# Nanobody swaps against Subtercola RNA polymerase subunit sigma-70

Target, RNA polymerase subunit sigma-70 from Subtercola: MAETLDELEEAVASLRVVTEERERLIRRRDELIRAALKGGATWVQIQGVTGLSPRGLSLAIKRLPEE

Starting nanobody, numbered sequentially along the chain: QVQLQESGGGLVQAGGSLRLSCAASGTSLVINNMGWYRQAPGKEREFVATINDAGLTLYADSVKGRFTISRDNAKNTVYLQMNSLKPEDTAVYYCAVEATRNRGSTRLSQYWGQGTQVTVSS

Predicted complex (target, then binder):
């Protein structure tokens, strides 16, 4: 019982670390999408690189803080 | 097939205003994004502004606060209101549209207008 709870705690902690890193990388990706658009990349080019749907591209920009 | 018809370009003095329009017509394509790019002689094409189907906008830093993009979804038309024009805004302005084949499709295709000249004299 106690050993299983320790293993569960370790698993949850590991998931938290990965989730935080994923969120950081997504924010970086979304910032790069905005920068690429401002730098002259087209939505088609960005879709080709990211694989995001039109809705996914829209949400990526919407999630960013306003400049 | 999407056809883009641009209008509103011309010659204006610095400090003046112009309003560009671009009407998209054609088949059953689902228009997602509409926007404007510009190209001055001897320079690469640069981004100006874009607007998506929900009204989210993005501007190049050089035009923010002076230019306003808007769209009329009923007419499939995008507008660029250009205020406080400067000589460095002189360029051919191109309308661009990104659309999917139907509502179930996620692959964007891109369409371009032929461009309209904007000339800002000092």
């Amino acid at each position: 019982m106690a050993e299983t709870l320790d293993e569960l705690e370790e698993a949850v902690a590991s998931l938290r670390v990965v989730t935080e890193e994923r969120e950081r990388l997504i924010r970086r990706r979304d910032e790069l999408i905005r920068a690429a658009l401002k730098g002259g990349a087209t939505w088609v080019q960005i879709q080709g690189v990211t694989g995001l749907s039109p809705r996914g591209l829209s949400l990526a920009i919407k999630r960013l803080p306003e400049e | 097939q999407v056809q883009l018809q641009e209008s509103g370009g011309g010659l204006v003095q610095a400090g003046g205003s112009l309003r560009l329009s671009c009407a998209a017509s054609g088949t059953s394509l689902v228009i997602n994004n509409m926007g404007w790019y510009r190209q001055a002689p001897g320079k690469e094409r640069e981004f100006v502004a874009t607007i998506n189907d929900a009204g989210l906008t993005l501007y190049a830093d050089s035009v923010k606060g002076r230019f306003t993009i808007s769209r009329d979804n009923a007419k499939n038309t995008v507008y660029l209101q250009m205020n406080s024009l400067k000589p460095e805004d002189t360029a051919v302005y191109y309308c661009a549209v990104e659309a999917t084949r139907n509502r179930g499709s996620t692959r964007l295709s891109q369409y371009w207008g032929q461009g309209t000249q904007v000339t800002v004299s000092s």

All structures here are computer models, and every effect on binding is predicted from them rather than measured.

## Round 1: N32->D

With N32->D in CDR1, the nanobody is predicted to bind much more weakly than the starting design. N32 packs against target P54, whereas the variant cannot be placed reliably. Aspartate is similar in size, so the likely cost is a charge beside the nonpolar proline ring.

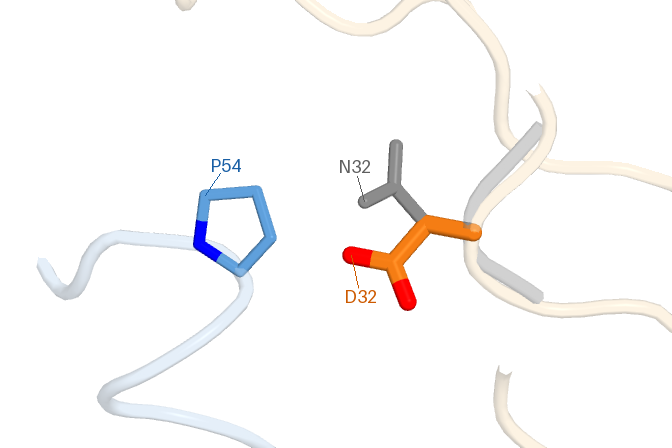
N32->D laid onto the earlier pose, with the old side chain gray, the new one orange and target P54 blue. Here and below, any dashes link polar atoms that lie close in one sampled model; the text counts only contacts that most of the models share.

## Round 2: L56->K

The CDR2 swap L56->K makes predicted binding far weaker. Leucine rests on target I61 and K62, and lysine yields no dependable pose. It probably suits the greasy I61 poorly and may repel K62. The starting design remains the running best.

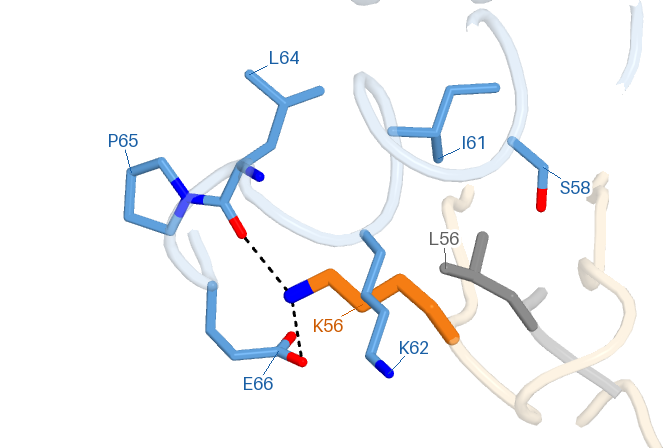
L56->K near target S58, I61, K62 and L64.

## Round 3: N33->F

N33->F in CDR1 increases predicted affinity. Asparagine touches only target W43, while phenylalanine also reaches L57, plausibly filling a hydrophobic patch. Elsewhere, nanobody Y37 now packs on target G40 and hydrogen-bonds to the A41 backbone, and nanobody E98 bonds to the W43 backbone. The variant becomes the running best.

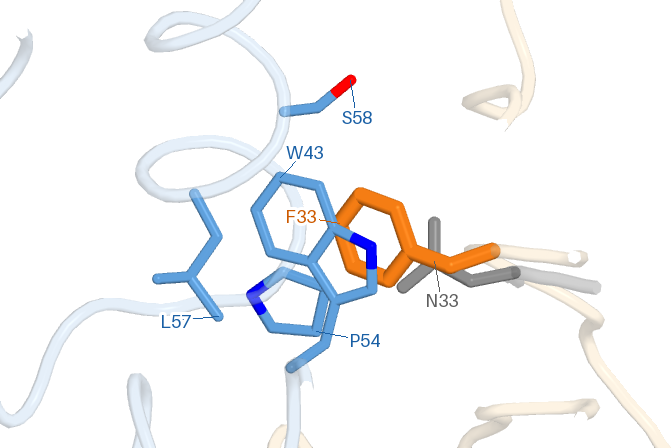
N33->F among target W43, P54, L57 and S58.

## Round 4: L56->Y, L58->D and E98->D

Combining L56->Y and L58->D in CDR2 with E98->D in CDR3, the design is predicted to bind far worse, and its placement is uncertain. In the running best, L56 meets target I61 and K62, L58 lies on R34, L37 and K38, and E98 hydrogen-bonds to the backbone of W43 and V44. Disrupted leucine packing or aspartate's shorter reach could each be responsible.

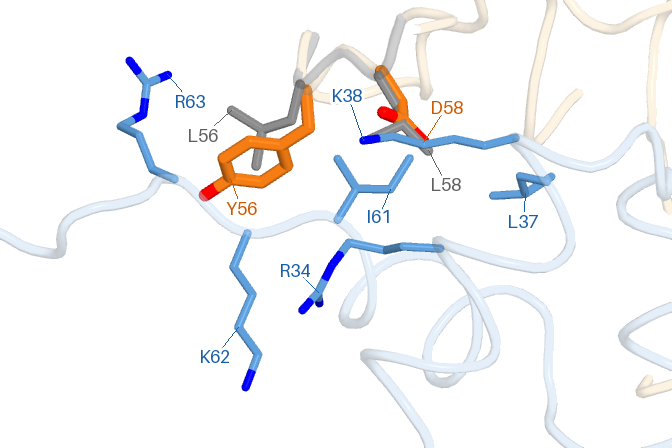
L58->D and L56->Y laid onto the earlier pose, near target R34, L37, K38, I61 and K62.

## Round 5: Q110->E

The modelled interaction gets stronger with Q110->E in CDR3. Both side chains hydrogen-bond to target T42 and pack against V44, though glutamate gives up the packing on T42. A carboxylate may accept the threonine's hydrogen bond better, but the contacts show no clear gain. E110 joins F33 in the running best.

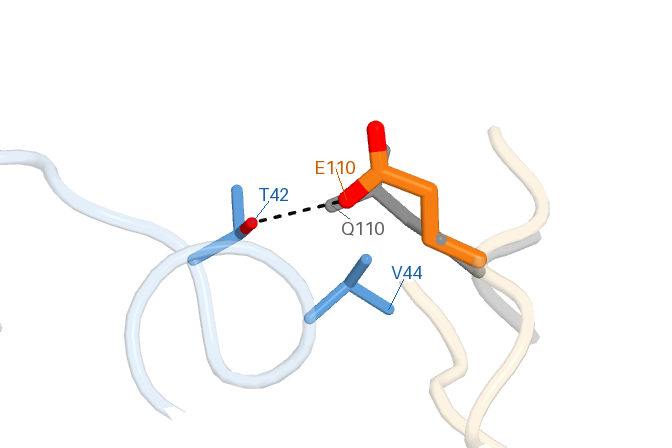
Q110->E beside target T42 and V44.

## Round 6: N32->D

Applied to the updated running best, N32->D again lowers predicted affinity sharply. Asparagine still lies against target P54, and aspartate again leaves the pose unresolved. The repeat supports the idea that a negative charge is unwelcome here.

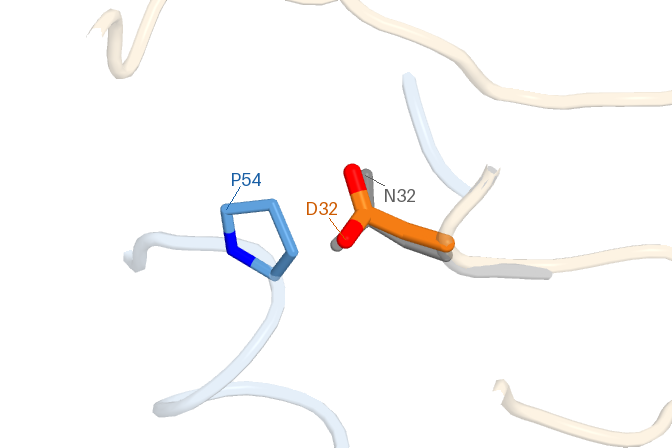
N32->D next to target P54.

## Round 7: E110->L

Predicted binding is much weaker after E110->L, with no trustworthy model of the complex. Leucine could in principle pack on target V44, but it cannot hydrogen-bond to T42 as glutamate and glutamine do. That polar contact appears to be what the position needs.

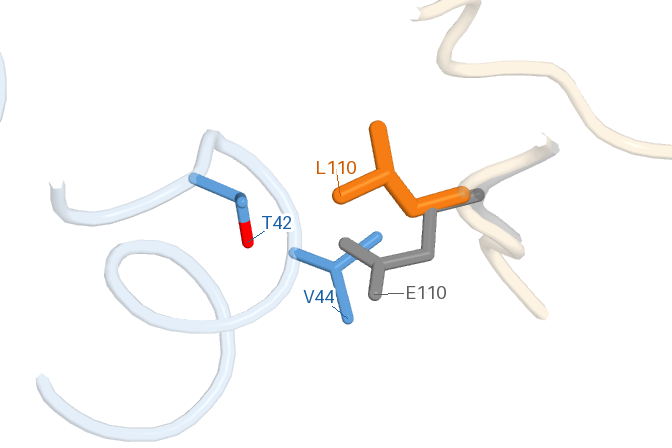
E110->L laid onto the earlier pose, beside target T42 and V44.

## Round 8: L58->T

The L58->T variant is predicted to bind far more weakly. Leucine spans R34, L37 and K38 on a target helix, while the threonine variant finds no convincing position. A shorter, more polar side chain probably covers too little of L37 and the nonpolar stems of its charged neighbors.

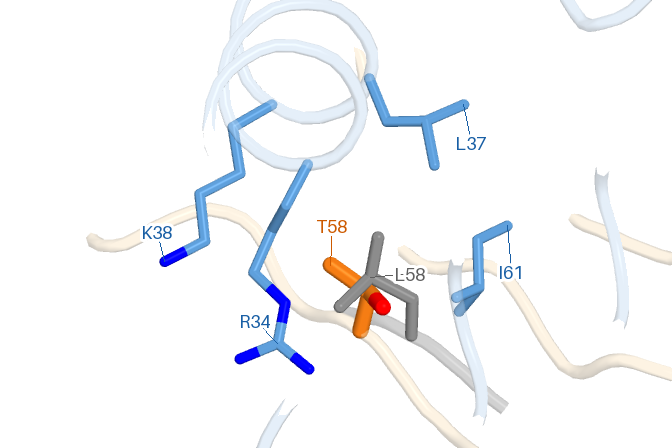
L58->T facing target R34, L37, K38 and I61.

## Round 9: T106->D

T106->D in CDR3 leaves predicted binding about the same. Either residue packs against target S53 and P54 and hydrogen-bonds to Q47 through its own backbone. That bond needs no particular side chain, which may explain the tolerance. The running best keeps T106.

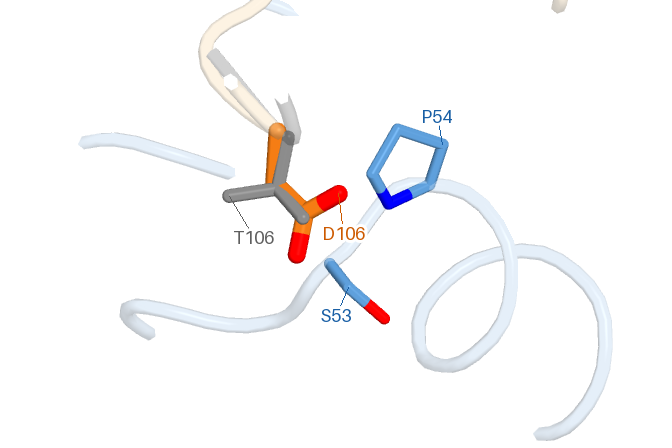
T106->D alongside target S53 and P54.

## Round 10: N32->V, T100->I and L108->V

Together, N32->V, T100->I and L108->V greatly weaken the modelled interaction, and no clear pose emerges. Beforehand, N32 rests on target P54 and T100 only grazes it, while CDR3 residue L108 packs against W43, Q47 and P54 and makes a backbone hydrogen bond to Q47. Shortening this well-connected leucine is a plausible cause, though it is not tested alone.

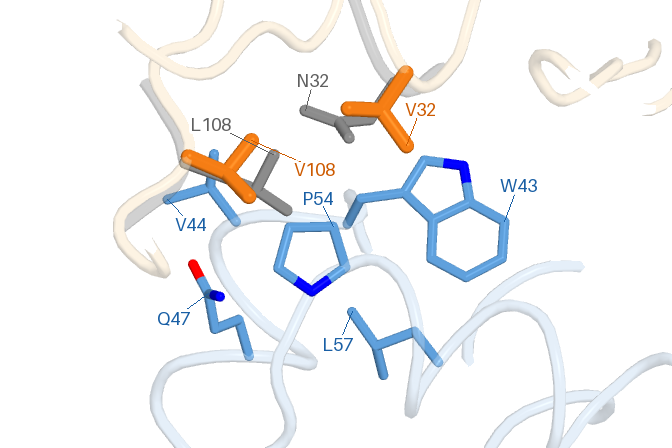
L108->V and N32->V near target W43, V44, Q47, P54 and L57.

## Round 11: F33->N

With the reversion F33->N, the nanobody is predicted to bind worse. Phenylalanine covers target W43, P54 and L57, but asparagine retains only W43. Renewed packing of nanobody E110 on target T42 does not compensate. As in round 3, the ring's wider coverage seems to matter.

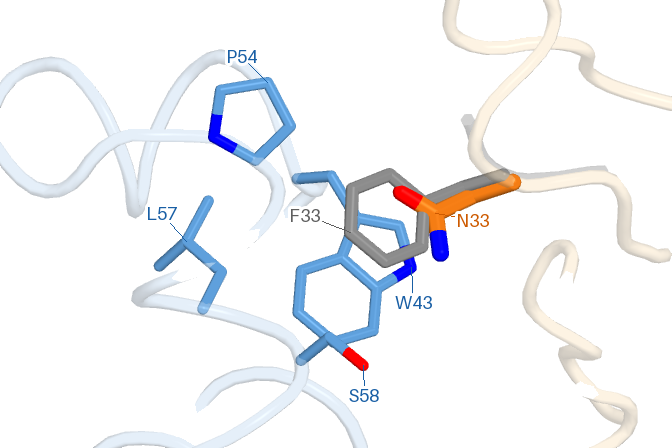
F33->N among target W43, P54, L57 and S58.

## Round 12: F33->Q, L58->Y and Y59->V

Predicted affinity decreases steeply with F33->Q, L58->Y and Y59->V, and the complex cannot be modelled with confidence. The swaps remove the ring from target W43, P54 and L57 and put a bulkier residue where L58 meets R34, L37 and K38. CDR2 residue Y59 only brushes target K38, making the other swaps likelier, but unproven, causes.

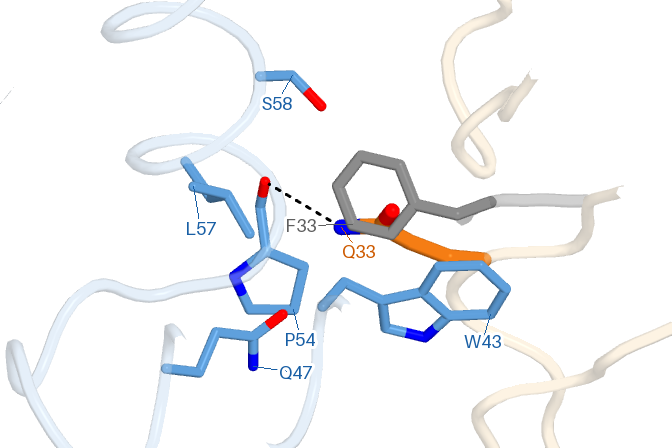
F33->Q near target W43, Q47, P54, L57 and S58.

## Round 13: F33->Y

F33->Y is predicted to bind much worse than the running best. Tyrosine adds only a hydroxyl to the ring that sits on target W43, P54 and L57, yet the pose becomes uncertain. The site may lack room for that group, or a partner to bond with it.

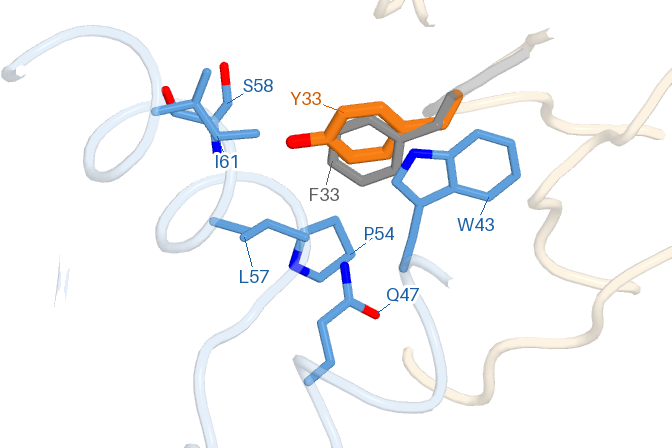
F33->Y near target W43, Q47, P54, L57, S58 and I61.

## Round 14: F33->I, Y59->L and E110->F

The set F33->I, Y59->L and E110->F gives far weaker predicted binding and no reliable placement. It replaces the flat ring on target W43 with a branched chain, alters a marginal contact with K38, and removes the group that hydrogen-bonds to T42. The result fits rounds 7 and 11, but the effects cannot be separated.

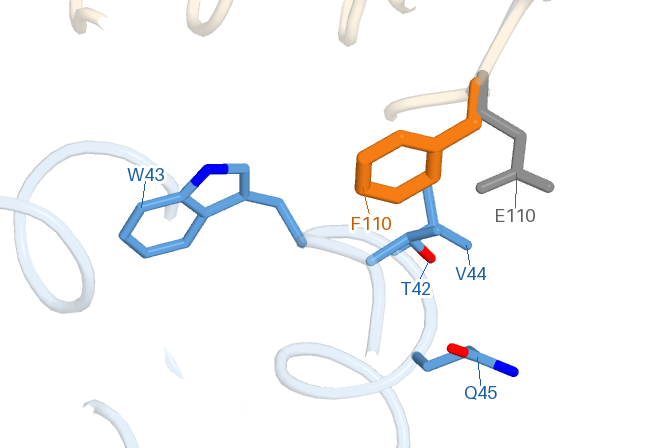
E110->F laid onto the earlier pose, near target T42, W43, V44 and Q45.

## Round 15: F33->I, E98->I and T100->V

The modelled interaction gets much weaker when F33->I, E98->I and T100->V are combined, leaving the binding geometry undetermined. In the running best, F33 and E98 both contact target W43, E98 also packs on T42 and V44, and T100 scarcely reaches P54. Changing two partners of W43 at once may be too disruptive.

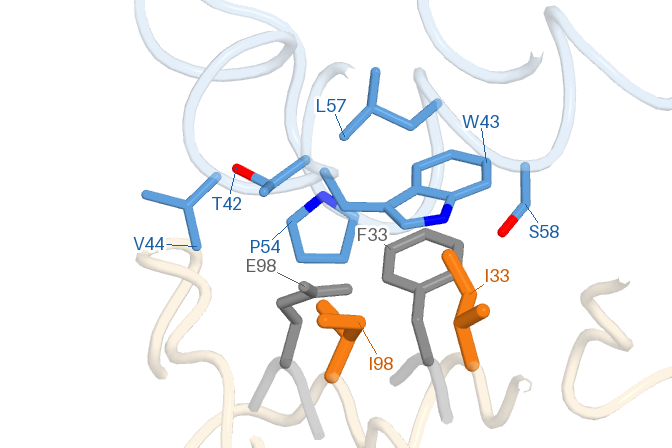
F33->I and E98->I near target T42, W43, V44, P54, L57 and S58.

## Round 16: N52->S, A54->D and T106->D

With N52->S and A54->D in CDR2 and T106->D in CDR3, the nanobody is predicted to bind more tightly. S52 preserves asparagine's hydrogen bond to target S58. Where A54 has no stable contact, D54 hydrogen-bonds to S58 and engages K62 through a salt bridge and a backbone hydrogen bond. D106 keeps threonine's contacts, while nanobody F33 gains packing on target S58, and E110 on T42.

Because T106->D alone makes little difference in round 9, the gain probably comes from the CDR2 pair, although neither is tested separately. All three swaps enter the running best.

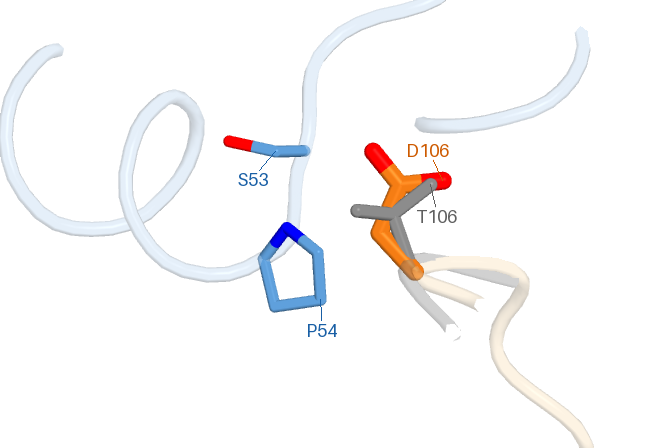
T106->D beside target S53 and P54.

## Round 17: F33->L, D54->L and Y59->W

Predicted affinity falls substantially with F33->L, D54->L and Y59->W, and the model settles on no credible pose. Leucine cannot reproduce the polar bonds of the D54 side chain to target S58 and K62, and may match W43, P54 and S58 less well than F33 does. The slight contact with target K38 also passes to a larger residue. Any of these could contribute.

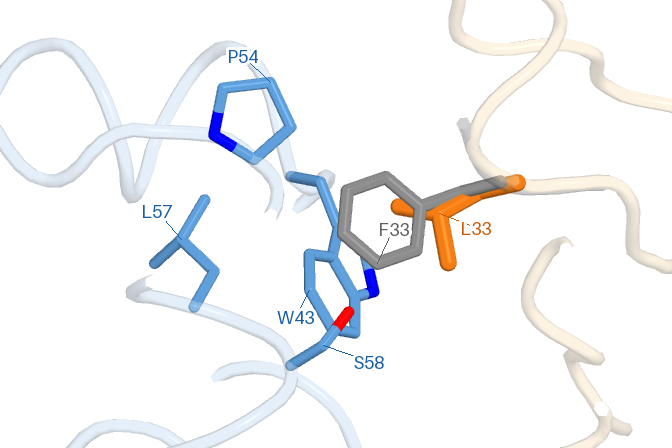
F33->L near target W43, P54, L57 and S58.

## Round 18: F33->H

The single swap F33->H is predicted to bind far more weakly. Histidine stays on target W43 and forms a hydrogen bond to S58, but loses phenylalanine's packing on P54 and S58. Nanobody D54 also loses its bond to S58. The polar ring thus seems to sacrifice packing for a bond that merely replaces another.

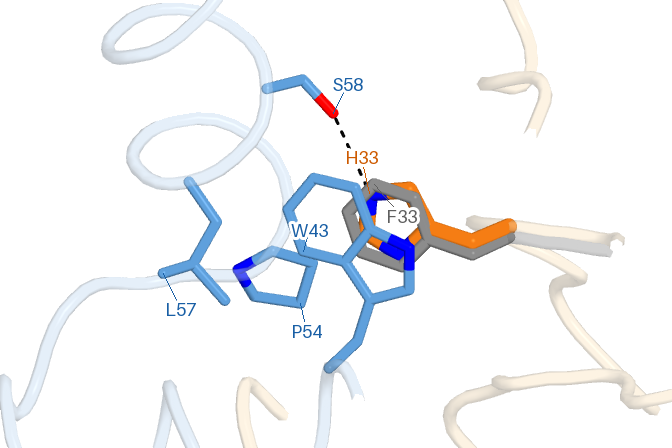
F33->H among target W43, P54, L57 and S58.

## Round 19: S109->G

S109->G in CDR3 makes predicted binding much weaker. Serine and glycine both hardly touch target V44, so direct contact does not explain the drop. Elsewhere, hydrogen bonds vanish between nanobody Y37 and target A41, D54 and S58, and D106 and Q47, although nanobody A96 gains packing on W43. Glycine may loosen the loop and shift the whole interface.

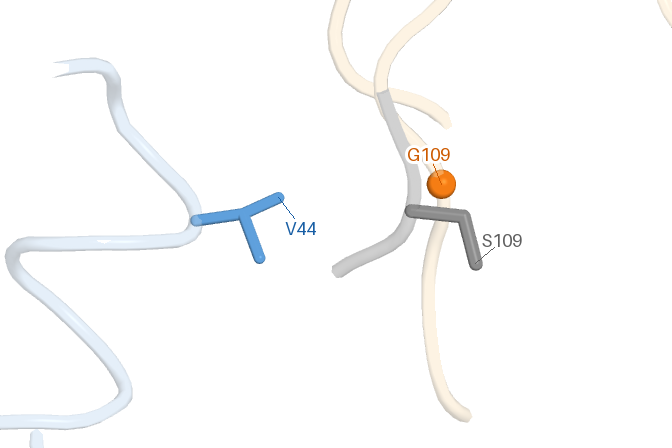
S109->G near target V44.

## The overall best design

The best design comes from round 16 and carries N33->F, N52->S, A54->D, T106->D and Q110->E. It is predicted to bind far better than the starting nanobody, with moderate confidence in the modelled interface.

Final sequence: QVQLQESGGGLVQAGGSLRLSCAASGTSLVINFMGWYRQAPGKEREFVATISDDGLTLYADSVKGRFTISRDNAKNTVYLQMNSLKPEDTAVYYCAVEATRNRGSDRLSEYWGQGTQVTVSS

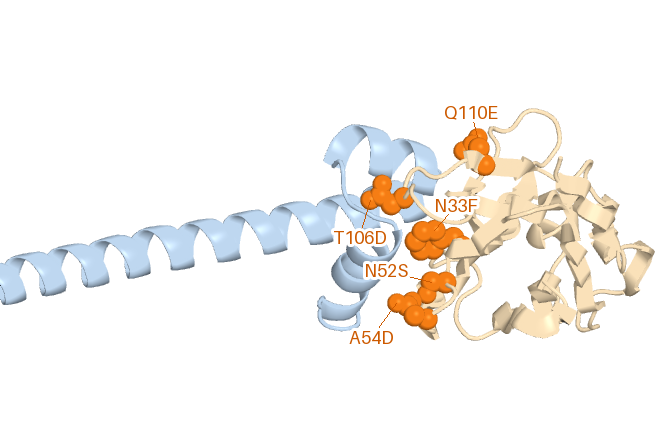
The final complex, with the target pale blue, the nanobody pale orange and side chains that differ from the start as orange spheres.

## What the target wants from a binder

The predictions favor close packing around target W43 and P54, supplied by nanobody F33 and L108, with T50 and E98 adding hydrogen bonds to W43. Phenylalanine is the best residue tried at position 33: asparagine is predicted to bind worse, and tyrosine and histidine much worse. They also favor leucines at positions 56 and 58, against target I61 and L37 respectively, with framework F47 sharing the L37 patch.

Around this core, the models favor polar partners: glutamate at position 110 for target T42, and S52 with D54 for target S58 and K62. Position 106 accepts threonine or aspartate while its backbone bonds to target Q47.

The predictions argue against aspartate at nanobody position 32, lysine at 56, threonine at 58, leucine at 110 and glycine at 109, where even a residue with almost no target contact appears to support the interface.